The surface this nanobody covers is a mostly helical patch on a Dabb family protein from Pararobbsia silviterrae, where small and hydrophobic side chains lie among a few polar ones.

Target sequence: MPIRHIVLCQFRPDVPVSAQQDLIDKIEALGKIDGIRFEHFSSGRNVSEEGRSNGFESGFSMDFADAGALTAYLVHPEHQKLGAALVALLESGIDSLCVFDMDIGVHG

Starting nanobody: DVQLVESGGGLVQPGGSLRLSCAASESIIRYYIMAWYRQGPGEQRELVAVIAKNGMTNYADSVKGRFTISRDNAKNMVYLLMSNLRPEDTAVYYCNRAYYGPWGQGTQVTVSS

This is the structural model for those sequences.
Amino acid sequence: MPIRHIVLCQFRPDVPVSAQQDLIDKIEALGKIDGIRFEHFSSGRNVSEEGRSNGFESGFSMDFADAGALTAYLVHPEHQKLGAALVALLESGIDSLCVFDMDIGVHG
Amino acid sequence: DVQLVESGGGLVQPGGSLRLSCAASESIIRYYIMAWYRQGPGEQRELVAVIAKNGMTNYADSVKGRFTISRDNAKNMVYLLMSNLRPEDTAVYYCNRAYYGPWGQGTQVTVSS
């Protein structure tokens, strides 16, 4: 069951955009290290005009082949290090992080 | 919020063993990735071991082969079995839901002769 891992963030206002992007680039680079395999990494800022984003203005996503691949990523020490660094830059810590693991398999 | 309480630390000689325990305030620990961290004197907090919902584990290189993380979902507990302890393992040890705050008081492990 392929999974799209989606992460939305509320960075603190005092964190420069360059620092935000540097961290996101390091997360993208995790896809190239041993023990982590994902595809279709994307990142960007919110451009929604509907007023429903609840302050989440940045995000990224990537696709894992199955739950095992996602779990291997989540427990990897390099991911754990970057996850801690990410949370440290957020407006309200973990409350400024929204994670959605979408089942993108066959739909009926 | 889930509150996590660490225990089982103490003074031990090099080569010794300790088992640390992490008790959760709620019976939902089975749903989370859980981890042990440590912070030595004057050092930043570092990851030691992590265990996923499905039991998959990973370890910092410095403790591989010496430490074992485990969980007991029925008792709502996470453990760290530390063996062949070295002076550089001296630290306050913390249990957490993988890089998420807030942090508890931790449990002190001191390895000295």

Numbering runs sequentially along each chain, not by an antibody scheme. All structures and effects on binding here are computed, from predicted complexes and the scoring of their interfaces, rather than measured.

At the start, the binder's Ile33 in CDR1 rests on the target's Leu74, and framework Leu47 on Pro77 and Gln80. In CDR2, Val50 meets Val75, Met56 covers Thr71, Ala72 and Val75, and Asn58 lies against Val75 and Pro77. In CDR3, Tyr99 spans His79, Gln80, Gly83, Ala84 and Val87, while Tyr100 reaches Ile94. Each variant is made from, and compared with, the best design so far, the incumbent.

Q: What does Tyr100Val do in the binder's CDR3?

A: The score is essentially unchanged, and the incumbent stays. Tyrosine leans on the target's Ile94, whereas the shorter valine finds no lasting partner, so that contact appears dispensable.

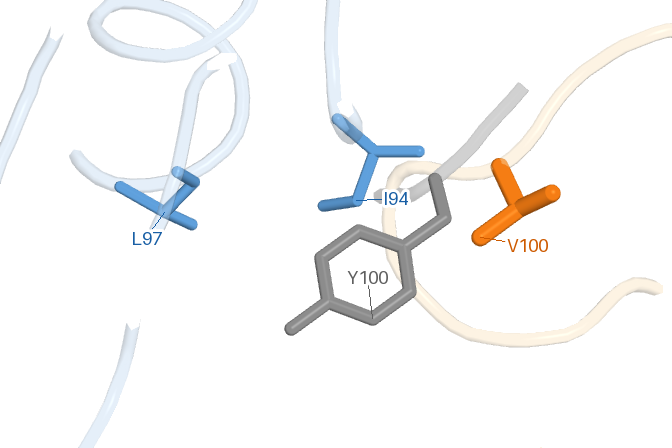
Tyr100Val near the target's Ile94 and Leu97, with the old side chain gray, the new one orange and target residues blue. Each close-up shows one of several predicted models, with close polar atoms joined by dashes; some don't hold up in repeat predictions, and the text doesn't count them.

Q: How does Met56Ile fare in CDR2?

A: It is inferior by the score. Methionine lies across the target's Thr71, Ala72 and Val75, but with isoleucine the complex cannot be placed reliably. A shorter, branched chain may cover this stretch less easily.

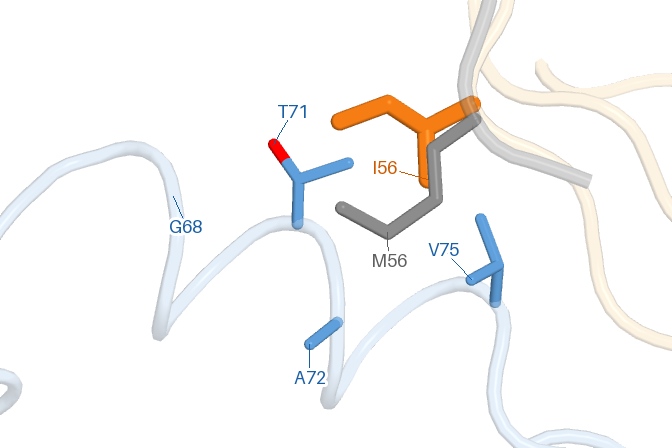
Met56Ile with the target's Gly68, Thr71, Ala72 and Val75.

Q: What follows from Arg97Gly, at the base of CDR3?

A: The modelled interaction gets stronger, and this variant becomes the incumbent. Neither arginine nor glycine holds a steady contact with the target. Elsewhere, the binder's Val50 gains Gln80 and its Tyr100 loses Ile94. The benefit is presumably indirect: removing a long, charged side chain may let the loop settle differently.

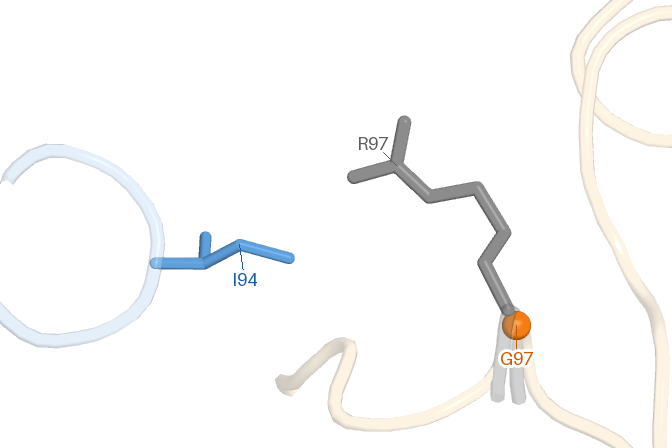
Arg97Gly with the target's Ile94.

Q: And Ala52Ser, in CDR2?

A: The modelled interaction weakens. Alanine only grazes the target's Thr71 and Val75, and serine leaves the binding position uncertain. A hydroxyl may be poorly accommodated beside those methyl groups.

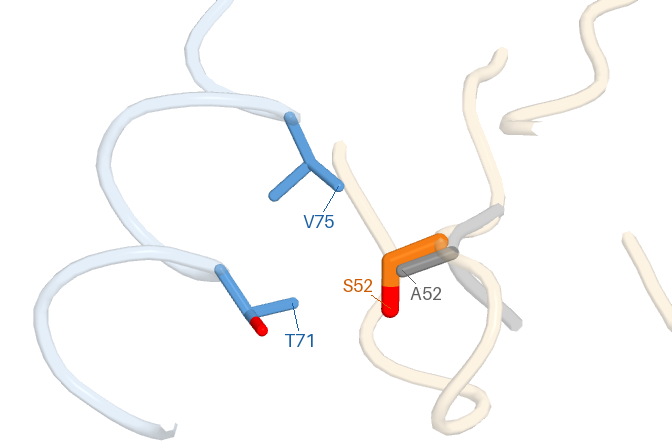
Ala52Ser laid onto the earlier design's pose, with the target's Thr71 and Val75.

Q: What happens with Tyr59Leu, further along CDR2?

A: By the score, this variant is inferior. Tyrosine brushes the target's Pro77, and leucine keeps no regular contact. So faint a touch hardly explains the loss; the ring may instead support the binder's own structure.

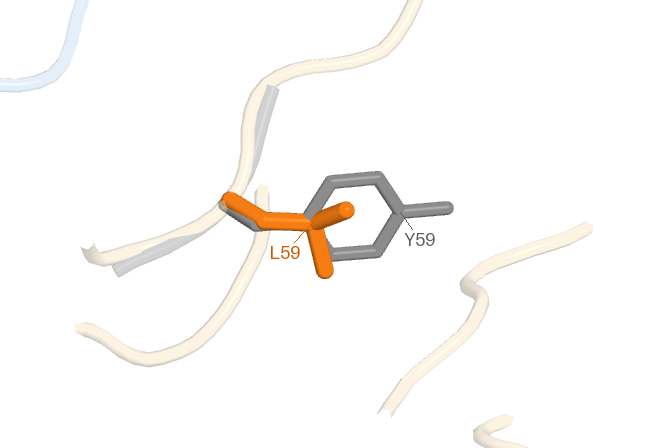
Tyr59Leu, with no target residue close enough to draw.

Q: Where does Tyr99Arg in CDR3 lead?

A: To a far weaker modelled interaction. In the incumbent, tyrosine hydrogen-bonds to the target's His79 and lies over Gln80, Gly83, Ala84 and Val87. Arginine yields no dependable pose. A flexible, charged chain is probably a poor substitute for a ring on this largely nonpolar stretch.

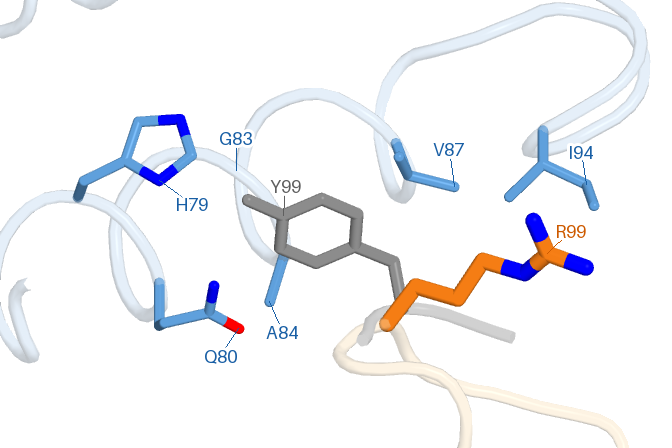
Tyr99Arg with the target's His79, Gln80, Gly83, Ala84, Val87 and Ile94.

Q: What does Met56Ile do with Gly97 now in the binder?

A: It scores about level with the incumbent, which stays. Isoleucine keeps the target's Thr71 but gives up methionine's contacts with Ala72 and Val75. The same replacement was inferior earlier, so its cost may depend on the background, though it gains nothing in either.

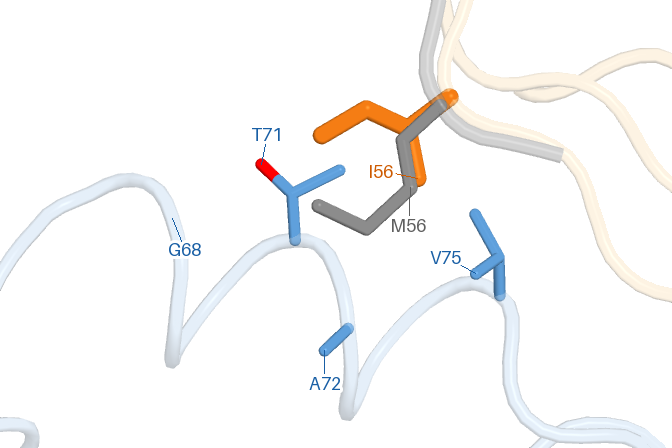
Met56Ile in the Gly97 background, with the target's Gly68, Thr71, Ala72 and Val75.

Q: How does CDR2 take Asn58Ile?

A: The variant is inferior by the score. Asparagine sits against the target's Val75 and Pro77, and with isoleucine no trustworthy arrangement emerges. Nonpolar neighbours evidently do not guarantee that a hydrophobic replacement will fit.

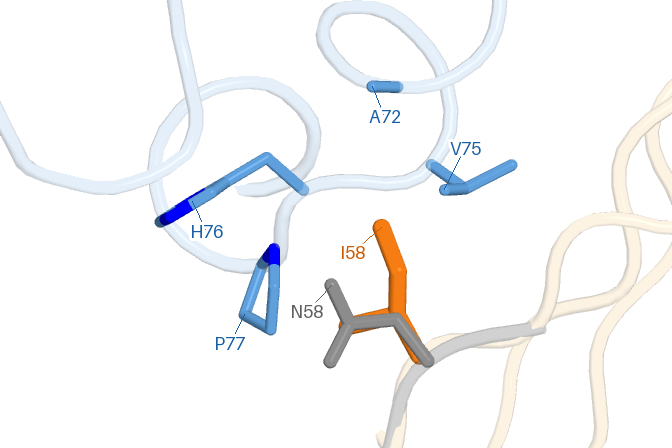
Asn58Ile laid onto the earlier design's pose, with the target's Ala72, Val75, His76 and Pro77.

Q: What comes of Tyr59Phe in CDR2?

A: It is superior by the score and joins Gly97 in the incumbent. Both rings just skim the target's Pro77, so the contacts do not explain the gain. Taken with the leucine variant, this suggests that the position prefers an aromatic ring and has no need of the hydroxyl.

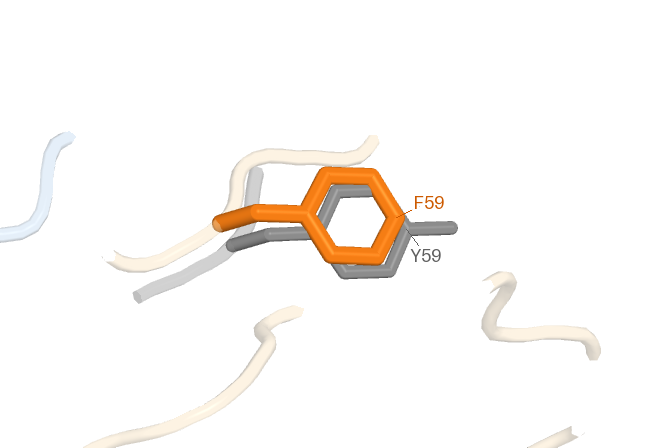
Tyr59Phe, with no target residue near enough to show.

Q: What is the effect of Ala52Pro in CDR2?

A: The modelled interaction gets much weaker. Alanine's light touch on the target's Thr71 and Val75 disappears, and the binder adopts a different pose. Proline restricts the backbone and removes an amide hydrogen, which may distort the loop.

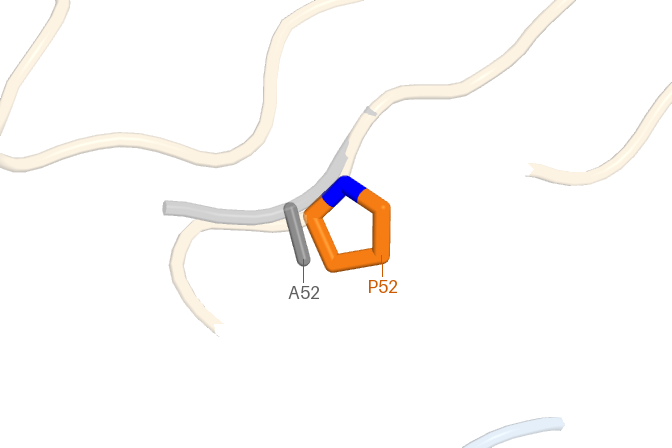
Ala52Pro, with the old binder laid onto the new pose and no target residue close enough to draw.

Q: How does Tyr99Thr compare in CDR3?

A: It is inferior by the score. Tyrosine now bonds to the target's His79 and covers Gln80, Gly83, Ala84, Val87 and Ile94. Threonine manages only a glancing contact with Ile94. It retains a hydroxyl, but seems too small to replace the ring's broad face.

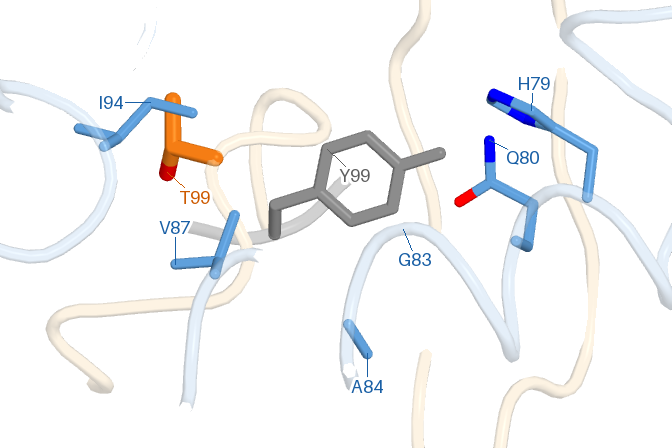
Tyr99Thr with the target's His79, Gln80, Gly83, Ala84, Val87 and Ile94.

Q: What about Asn58Phe in CDR2?

A: The score marks it as far inferior. Asparagine's fit against the target's Val75 and Pro77 gives way to an unsettled pose. With isoleucine also unfavorable, space here may be limited.

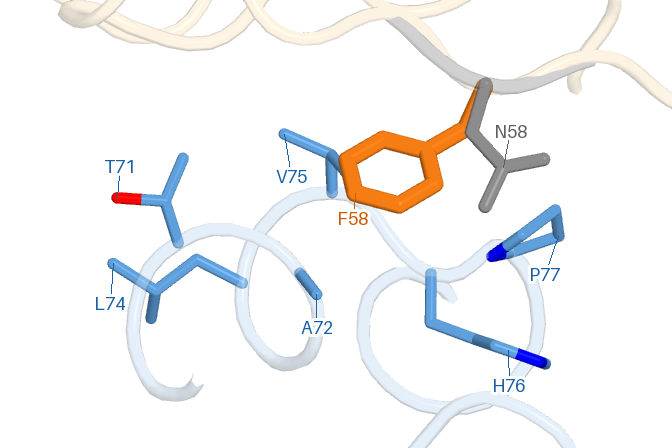
Asn58Phe laid onto the earlier design's pose, with target residues including Val75, His76 and Pro77.

Q: In CDR1, what does Ile33Gln bring?

A: A much weaker modelled interaction. Isoleucine makes a hydrophobic contact with the target's Leu74, while the glutamine variant cannot be positioned with confidence. Burying an amide against leucine would probably cost it hydrogen bonds to water without replacing them.

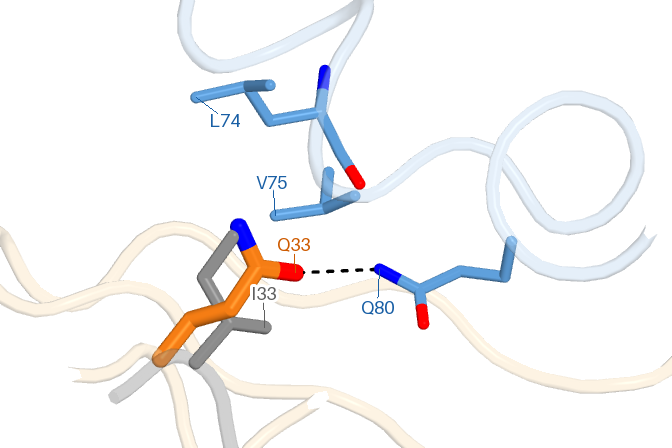
Ile33Gln with the target's Leu74, Val75 and Gln80.

Q: How does Tyr99Phe fare in CDR3?

A: The modelled interaction gets stronger, and the incumbent now carries Gly97, Phe59 and Phe99. The hydrogen bond to the target's His79 goes, but the ring presses on His79 and keeps Gln80, Gly83, Ala84, Val87 and Ile94. The binder's Tyr32 also gains Ile94, while its Val50 loses Gln80. Ring packing appears to matter more than the hydrogen bond, which may not repay the cost of stripping water from the hydroxyl.

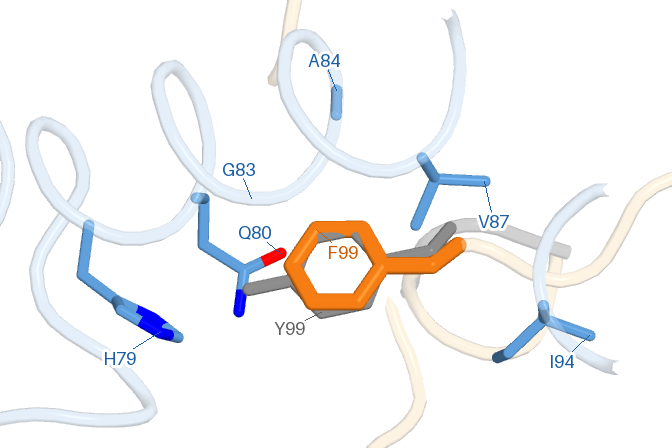
Tyr99Phe with the target's His79, Gln80, Gly83, Ala84, Val87 and Ile94.

Q: What does Ile33Leu do in CDR1?

A: This variant is inferior by the score. Both isomers rest on the target's Leu74, so the contacts alone give no explanation. Isoleucine's branching near the backbone may suit the site better.

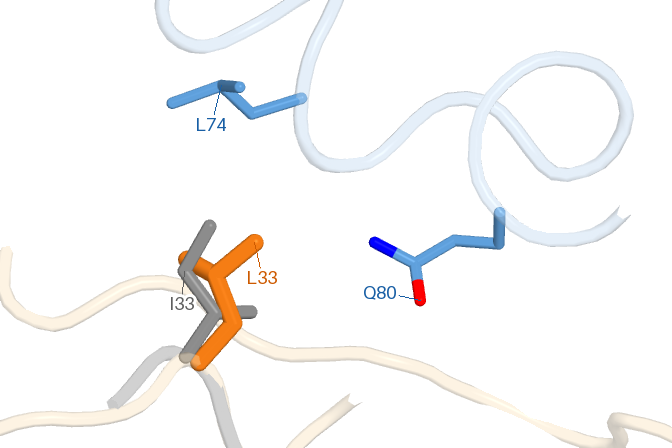
Ile33Leu with the target's Leu74 and Gln80.

Q: And Asn58Tyr, in CDR2?

A: The modelled interaction becomes far weaker. Where asparagine nestles against the target's Val75 and Pro77, tyrosine allows no reliable placement. Both aromatic replacements cost more than isoleucine does, which is consistent with crowding, although the amide itself may also matter.

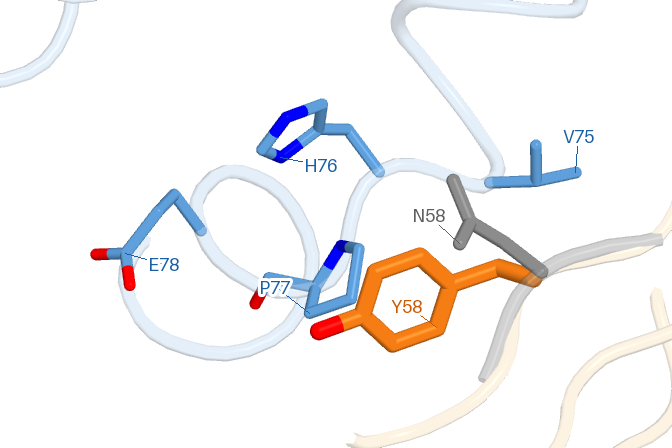
Asn58Tyr laid onto the earlier design's pose, with the target's Val75, His76, Pro77 and Glu78.

Q: What results from Met56Ser in CDR2?

A: It is far inferior by the score. Serine keeps none of methionine's contacts with the target's Thr71, Ala72 and Val75. Since isoleucine is tolerated in one background, the position seems to need nonpolar bulk, though not strictly methionine.

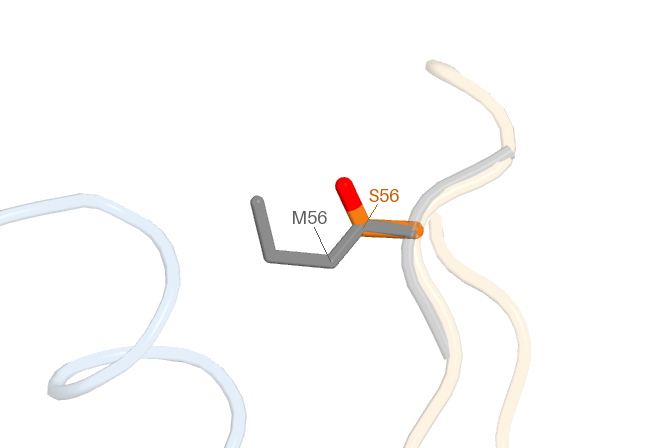
Met56Ser, with the old binder laid onto the new pose and no target residue within drawing range.

Q: What happens with Phe99Met in CDR3?

A: The modelled interaction weakens sharply. Methionine retains the target's Gln80, Gly83 and Ala84 but loses His79, Val87 and Ile94. The binder's Tyr100 takes over from Tyr32 in touching Ile94. Hydrophobicity alone appears insufficient, probably because a flat ring covers the helix around side-chain-free Gly83 more fully.

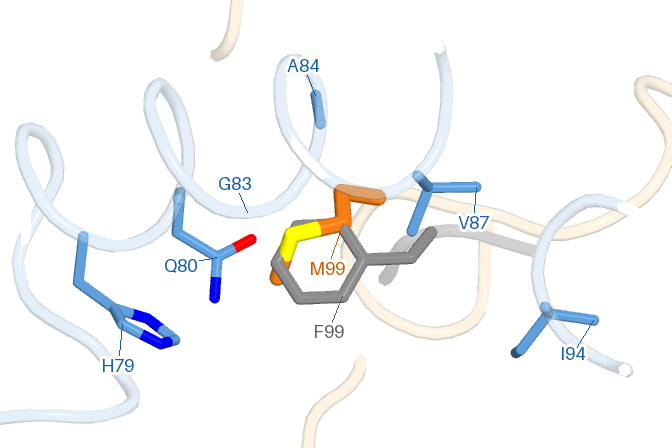
Phe99Met with the target's His79, Gln80, Gly83, Ala84, Val87 and Ile94.

The best design overall carries Tyr59Phe, Arg97Gly and Tyr99Phe. It is far superior to the start by the score, although its predicted interface is only moderately confident and whether it really binds is unknown.

Final nanobody: DVQLVESGGGLVQPGGSLRLSCAASESIIRYYIMAWYRQGPGEQRELVAVIAKNGMTNFADSVKGRFTISRDNAKNMVYLLMSNLRPEDTAVYYCNGAFYGPWGQGTQVTVSS

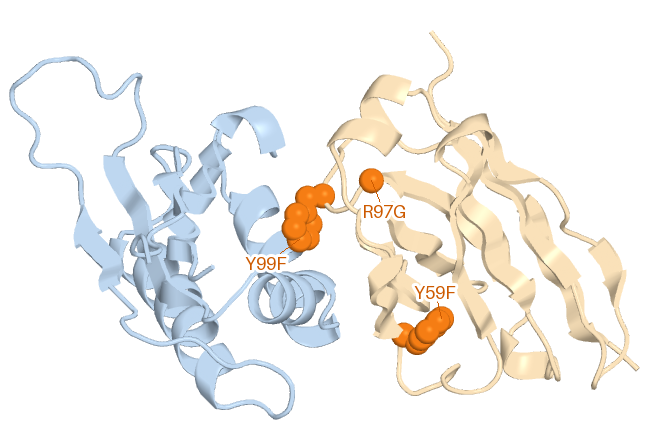
The whole final complex, with the target pale blue, the binder pale orange and side chains that differ from the start as orange spheres.

For this target, the predictions favor an aromatic ring at binder position 99, preferably phenylalanine, spread over the target's surface from His79 to Val87 and reaching Ile94. They favor isoleucine at 33 against Leu74, a sizeable nonpolar chain such as methionine at 56 over Thr71, Ala72 and Val75, and compact asparagine at 58 beside Val75 and Pro77. The binder's Leu47, Val50 and Tyr32 complete the interface but remain untested. At its margins, the predictions prefer alanine at 52, phenylalanine at 59 and glycine at 97, while Tyr100 appears dispensable in the starting design. They discourage non-aromatic residues at 59 and 99, glutamine or even leucine at 33, serine at 52 or 56, proline at 52, and bulkier side chains at 58.